Q: The target is the minor tail protein: MAKEASHRRDVCNYIASKGNTIRAHTADPGTTGASAIGTTPASAPTTWGAAVDGTGPDAGKAVSTGSGVSLSVPPNTVVTHYSISNGSTFLRGEALTNPITVGAGGAVTVDIVPQTKYS

The starting binder is: SSSSFLEALKKVDKVAEEYGATVEDVLKKAEESEENPAETVVEFLEKHKGKPMSKEAEEVAKEFAEEYEEWKE

Predicted structure:
């Protein structure tokens, strides 16, 4: 049987519940959380929303969207990914849809809205 | 129903955590397996930690794999 939408949402909610610590990265964090940016604060927690059925490019997926987190990124830094951890225990990295460039003019607060998806 | 699968997933997740792996890793390994999902998950976790599984942990992985196969169909 194909996965039912309610089952996808239940699993998505469970996966999201495993960790809520968000960090910013200059490159793919891999499996260990590499390339973390020295932001202020170093990480921030998200609050996961209940999973919903995805639409458009996310059709067929369950999607939980976390509350936005704000991290001050130092100058001359490009943010390409974020990561989700359970405290200091790395879980996974995700690419940003659009990388964010912080130029030479000083630190910039970057807002990250993380997502957990399952299909 | 998905409730028995979710309970089996939660149990194997606790085993995965002991072996330093994520529940998402376990789900991917089960999905990727063509022949024996239980064996695939056990081998993944043992290699990830470098530590053999107890019989109890193997039973949890087997129960998960059975529920996954019924759920996935």
């Amino acid at each position: 049987m194909a996965k039912e939408a309610s089952h996808r949402r239940d699993v998505c909610n469970y996966i999201a519940s495993k960790g809520n610590t968000i960090r910013a990265h200059t490159a793919d964090p891999g499996t260990t959380g590499a390339s973390a940016i020295g932001t202020t604060p170093a990480s921030a927690p998200t609050t996961w929303g209940a999973a919903v059925d995805g639409t458009g490019p996310d059709a067929g997926k369950a999607v939980s969207t976390g509350s936005g987190v704000s991290l001050s990124v130092p100058p001359n830094t490009v943010v390409t990914h974020y990561s989700i951890s359970n405290g200091s225990t790395f879980l996974r990295g995700e690419a940003l849809t659009n990388p964010i460039t912080v130029g030479a003019g000083g630190a910039v607060t970057v807002d990250i809205v993380p997502q957990t998806k399952y299909s | 129903s998905s409730s028995s699968f979710l309970e089996a997933l939660k149990k194997v997740d606790k085993v995965a955590e002991e072996y330093g792996a994520t529940v998402e890793d376990v789900l991917k390994k089960a999905e990727e397996s063509e022949e024996n999902p239980a064996e695939t998950v056990v081998e993944f976790l043992e290699k990830h930690k470098g530590k053999p599984m107890s019989k109890e942990a193997e039973e949890v992985a087997k129960e998960f794999a059975e529920e996954y196969e019924e759920w996935k169909e």

A: All structures and binding effects discussed here are computed, not measured.

Q: Does changing the binder's D to K at position 13, with E to A at position 73, help or hurt?

A: It hurts badly in the prediction. In the parent, D13 on the first helix packs against target Y14 and K18, hydrogen bonding to the tyrosine and forming a salt bridge with the lysine. Binder E73 makes a backbone hydrogen bond to target M1. The variant has no reliable placement. Repulsion from target K18 is plausible, but the changes are not separated.

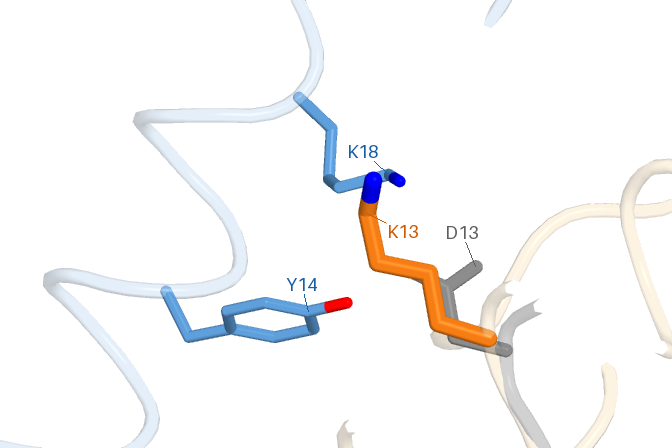
D to K at position 13, overlaid on the parent's pose near target Y14 and K18, with the old side chain gray, the new orange and target residues blue. Throughout, dashed lines are the polar contacts of just the one model drawn; some don't hold up in repeat predictions, and the text doesn't count them.

Q: Would K to L at position 10 hurt the binder's grip?

A: Yes, it would greatly weaken predicted binding. Binder K10 rests against target Y14, and with leucine the docking becomes uncertain. Lysine's long, flexible chain may suit that ring better than a branched one.

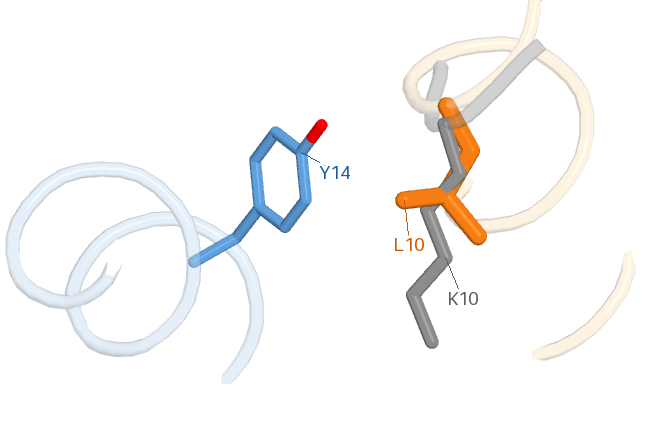
K to L at position 10, beside target Y14.

Q: Say whether D to I at position 13 raises binding.

A: It doesn't; it lowers predicted binding sharply, and no dependable pose emerges. Isoleucine can supply neither the hydrogen bond to target Y14 nor the salt bridge to K18, which suggests that this position needs polar chemistry.

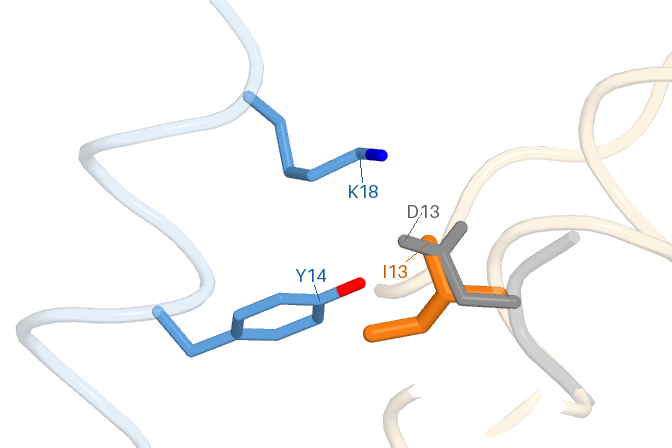
D to I at position 13, overlaid on the parent's pose near target Y14 and K18.

Q: Does E to D at position 31, with E to K at position 73, help or hurt?

A: It helps in the model, and this variant becomes the parent. On the second helix, E31 has no lasting partner, whereas the shorter D31 forms a salt bridge with target K3. Binder K73 gives up the backbone bond to target M1, and binder L6 shifts from target Y14 to D10. The new bridge may explain the gain, though neither change is tested alone.

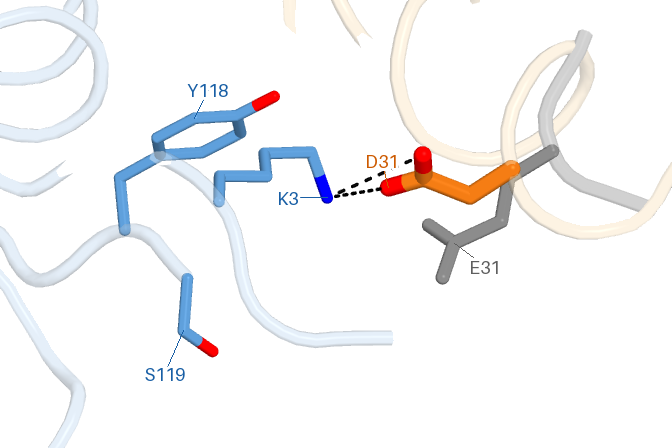
E to D at position 31, with target K3, Y118 and S119.

Q: Would E to K at position 17 loosen the binder's hold?

A: Yes, binding is expected to be much weaker. Binder E17 pairs with target K18, while the new lysine finds no stable contact. Putting a positive charge beside another probably turns attraction into repulsion.

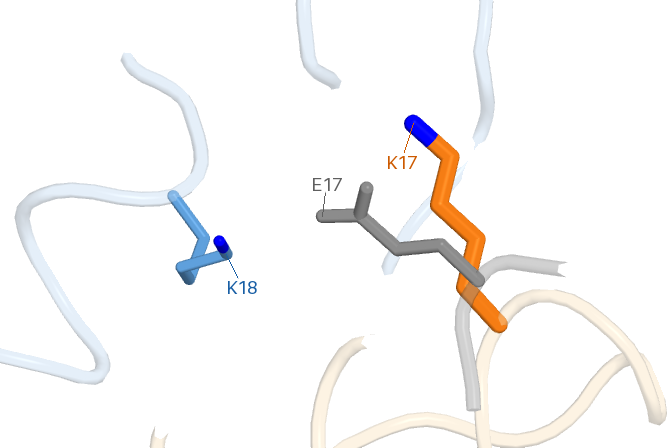
E to K at position 17, near target K18.

Q: Say whether L to R at position 9, with E to Y at position 17, raises binding.

A: It doesn't; computed binding falls steeply. The parent's L9 lies against target V11 and Y14, and its E17 bridges to target K18. The variant cannot be placed with confidence. Adding charge to a hydrophobic patch and removing a salt bridge could both contribute.

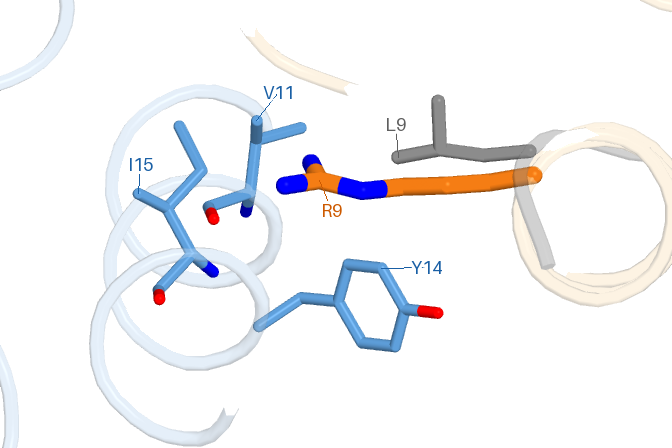
L to R at position 9, overlaid on the parent's pose near target V11, Y14 and I15.

Q: Take D to I at position 13, E to D at 17, V to L at 23 and E to A at 24. Do they help or hurt?

A: They hurt predicted binding severely. In the parent, D13 and E17 pair with target K18, D13 and V23 touch target Y14, and E24 lies against target I15 while bridging to R92. No trustworthy pose remains. Isoleucine at 13 is already damaging alone, so the other changes cannot be judged.

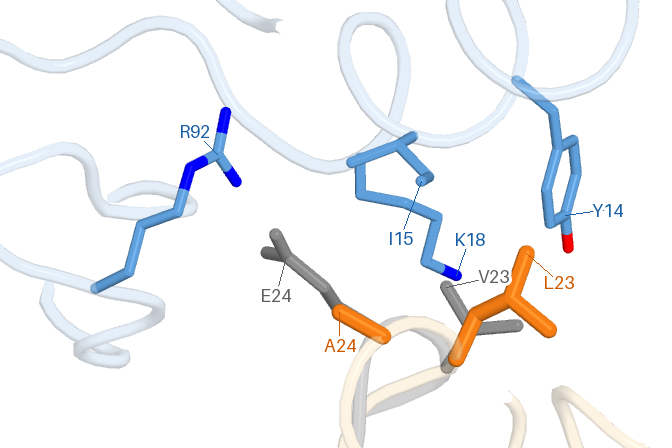
E to A at position 24 and V to L at 23, overlaid on the parent's pose near target Y14, I15, K18 and R92.

Q: Would L to M at position 9, with K to N at position 10, hurt the grip?

A: Yes, the modelled grip is far weaker. Binder M9 still touches target V11 and Y14, while N10 replaces packing against target Y14 with a hydrogen bond. That bond may be a poor substitute, but the contacts alone do not explain so large a drop.

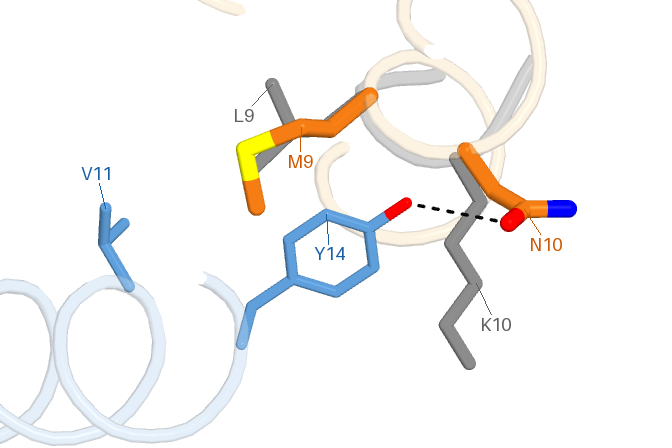
L to M at position 9 and K to N at 10, with target V11 and Y14.

Q: Say whether S to Q at position 1, with D to Y at position 13, raises binding.

A: It doesn't; it greatly lowers expected binding. The parent's S1 only grazes target H7, whereas its D13 engages target Y14 and K18. The variant's placement is uncertain, and losing the aspartate seems the likelier cause.

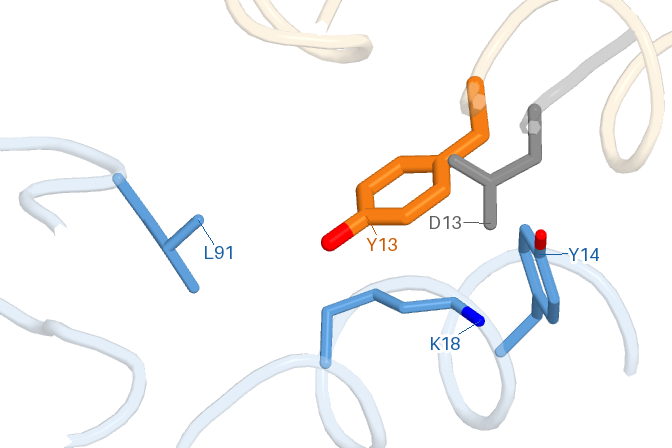
D to Y at position 13, with target Y14, K18 and L91.

Q: Does Y to H at position 68 help or hurt?

A: It helps predicted binding, and the change carries forward. Y68, on the binder's fourth helix, has no persistent contact, and H68 just brushes target K3. Binder F5 gains packing against target H7. Binder W71 moves from target K3 to E4 and loses its hydrogen bond to H7. The smaller ring may act indirectly, letting its neighbours settle differently.

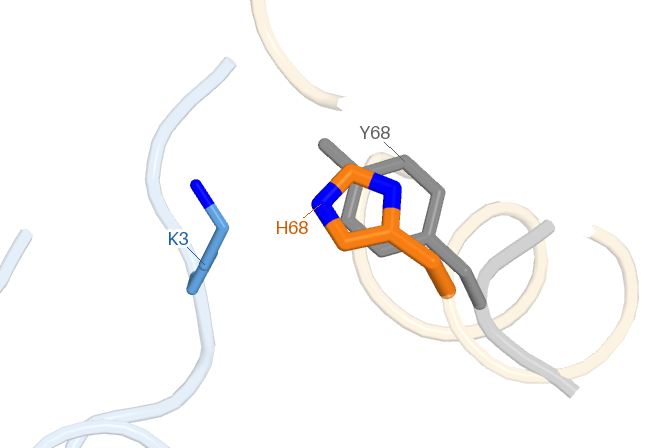
Y to H at position 68, near target K3.

Q: Would A to V at position 21, T to S at 22, E to D at 24 and E to F at 67 weaken the hold?

A: Yes, by a wide margin in the prediction. Binder T22 sits against target L91, which serine hardly reaches. Binder D24 keeps the salt bridge to target R92 but loses glutamate's packing against I15 and R92, and binder W71 leaves target E4. Positions 21 and 67 have no regular contact before or after. Lost packing may be the cost, although no change is isolated.

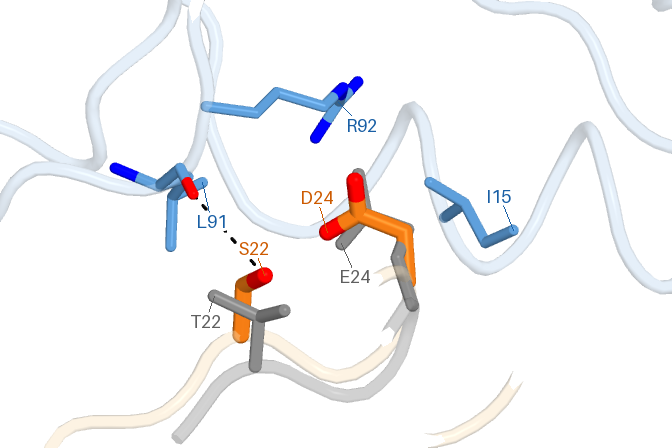
E to D at position 24 and T to S at 22, with target I15, L91 and R92.

Q: Say whether F to L at position 5, K to E at 10, L to Y at 27 and K to R at 72 raise binding.

A: They don't; modelled binding drops heavily. The parent's F5 contacts target H7 and V11, its K10 meets Y14, its L27 fits against I15 and Y118, and its K72 skims M1. The variant has no convincing pose. Tyrosine might crowd position 27, but several contacts are altered at once.

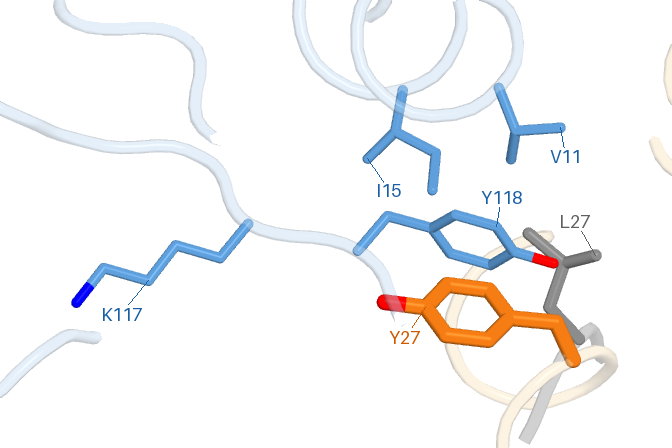
L to Y at position 27, with target V11, I15, K117 and Y118.

Q: Does F to L at position 5 help or hurt on its own?

A: It hurts in the prediction, though less severely. Phenylalanine spans target H7 and V11, while leucine reaches only H7. Binder L9 and L27 pick up target V11 and binder D31 gains a hydrogen bond to target Y118, but binder D13 loses packing against target K18. The broad ring probably fills this surface better.

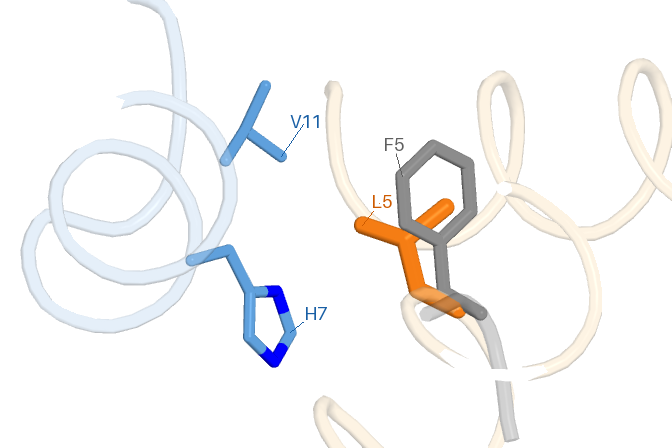
F to L at position 5, with target H7 and V11.

Q: Would L to K at position 6, with D to Y at position 13, hurt the grip?

A: Yes, it would greatly weaken computed binding, leaving no reliable pose. The parent's L6 touches target D10 and V11. Lysine could in principle pair with that aspartate, but the variant also loses binder D13's bonds to target Y14 and K18, a likely source of harm.

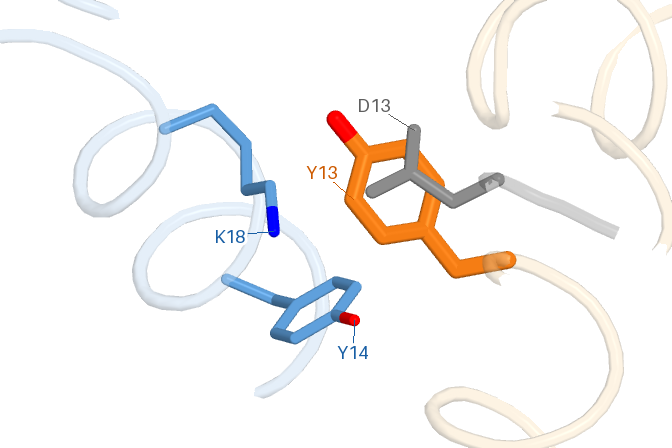
D to Y at position 13, with target Y14 and K18.

Q: Say whether S to A at position 3, E to G at 35, P to V at 37 and E to K at 70 raise binding.

A: They do in the prediction, and all join the parent. None of these positions holds a contact with the target, before or after. Elsewhere, binder S2 gains a hydrogen bond to target H7 and packing against D10, and binder D31 gains a hydrogen bond to target Y118. The helices may be seated better, but no single change can take the credit.

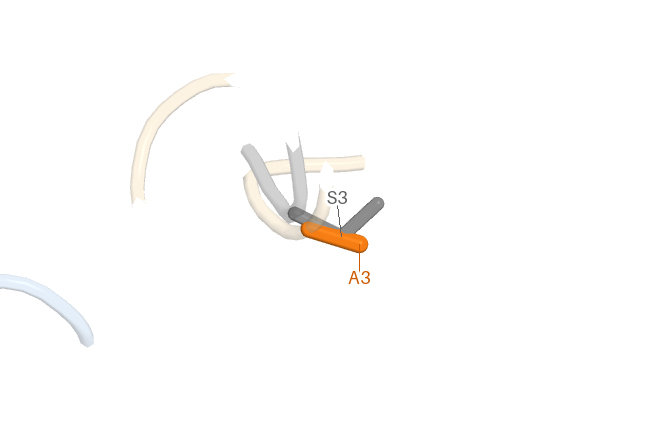
S to A at position 3, with no target residue near enough to draw.

Q: Does D to F at position 31, with W to L at position 71, help or hurt?

A: It hurts expected binding greatly. Binder F31 loses aspartate's salt bridge to target K3 and hydrogen bond to Y118, while binder L71 still touches target H7. Packing also disappears between binder S2 and target D10, and between binder D13 and target K18. Both the missing polar bonds and the smaller side chain at 71 may matter.

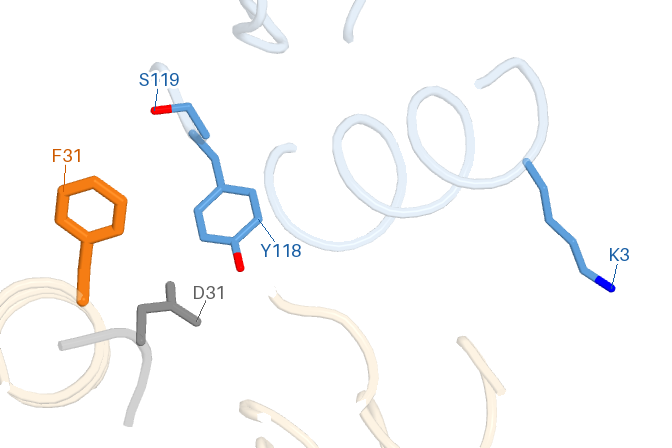
D to F at position 31, with target K3, Y118 and S119.

Q: Would D to E at position 13, E to D at 24, D to E at 31 and L to V at 45 weaken binding?

A: Yes, predicted binding is far weaker. The swapped acids keep their salt bridges, yet E13 loses packing against target Y14 and K18, D24 leaves target I15, and E31 loses the bond to target Y118. Binder E17 and V23 also part from target K18 and Y14 respectively, while binder L6 moves from target D10 to Y14. Position 45 has no lasting contact. Side chain length appears to matter as well as charge.

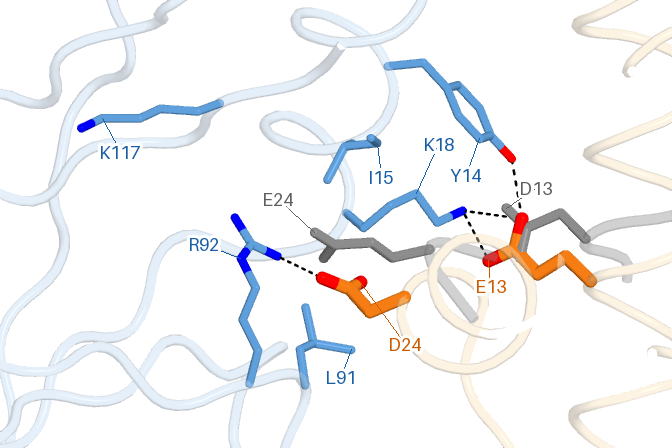
D to E at position 13 and E to D at 24, with target Y14, I15, K18 and R92.

Q: Say whether L to K at position 27 raises binding.

A: It doesn't; it lowers modelled binding drastically. Binder L27 nestles among target V11, I15 and Y118, and the lysine variant cannot be docked confidently. Burying a charge in that hydrophobic patch is probably costly.

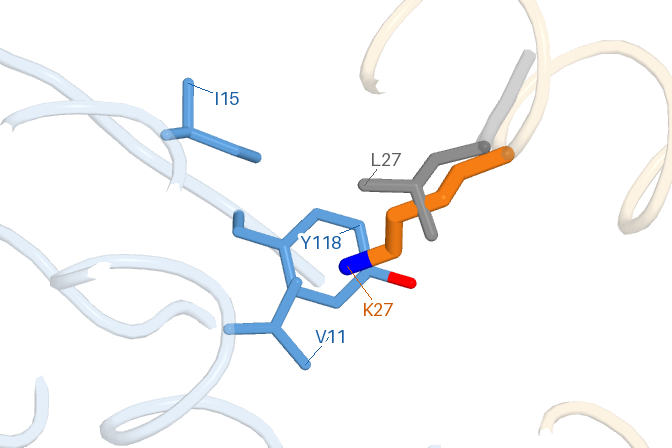
L to K at position 27, overlaid on the parent's pose near target V11, I15 and Y118.

Q: Does L to H at position 6, with E to Y at position 24, help or hurt?

A: Neither; predicted binding is about level, so the parent stays. Binder H6 touches target Y14 instead of D10. Binder Y24 lies against target I15 and R92 without the salt bridge, and binder S2 loses its contacts with target H7 and D10. New ring packing may offset those losses.

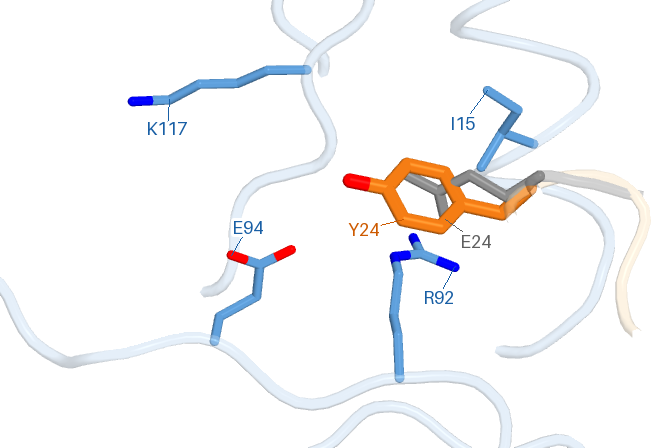
E to Y at position 24, with target I15, R92, E94 and K117.

Q: Which design is best overall?

A: The current parent, predicted to bind far better than the start: SSASFLEALKKVDKVAEEYGATVEDVLKKADESEGNVAETVVEFLEKHKGKPMSKEAEEVAKEFAEEHEKWKK

It carries S to A at position 3, E to D at 31, E to G at 35, P to V at 37, Y to H at 68, and E to K at both 70 and 73. Its interface is modelled with confidence.

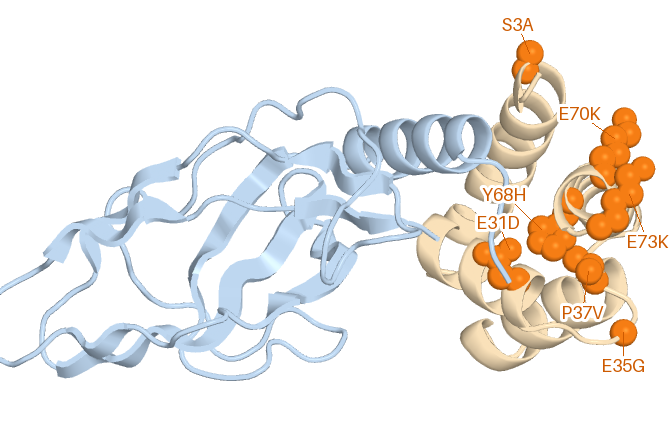
The whole final complex, with the target pale blue, the binder pale orange and side chains that differ from the start as orange spheres.

Q: What does this target want from a binder?

A: The predictions favor a hydrophobic centre bordered by acids, mostly on the binder's first two helices. Binder F5, L9, V23, L27 and W71 cover target H7, V11, Y14, I15 and Y118, with binder K10 along target Y14 and binder T22 against target L91. Around them, D13 and E17 pair with target K18, E24 with target R92, and D31 with target K3.

Length seems to count: the models prefer aspartate at 13 and 31, and at 24 a side chain long enough to reach target I15. They disfavor positive charge facing target K18, charge in the hydrophobic centre, leucine at 5 or 10, and every tested variant that replaces D13. The predicted gains come from changes at the edge of the interface or beyond it, with the central residues left in place.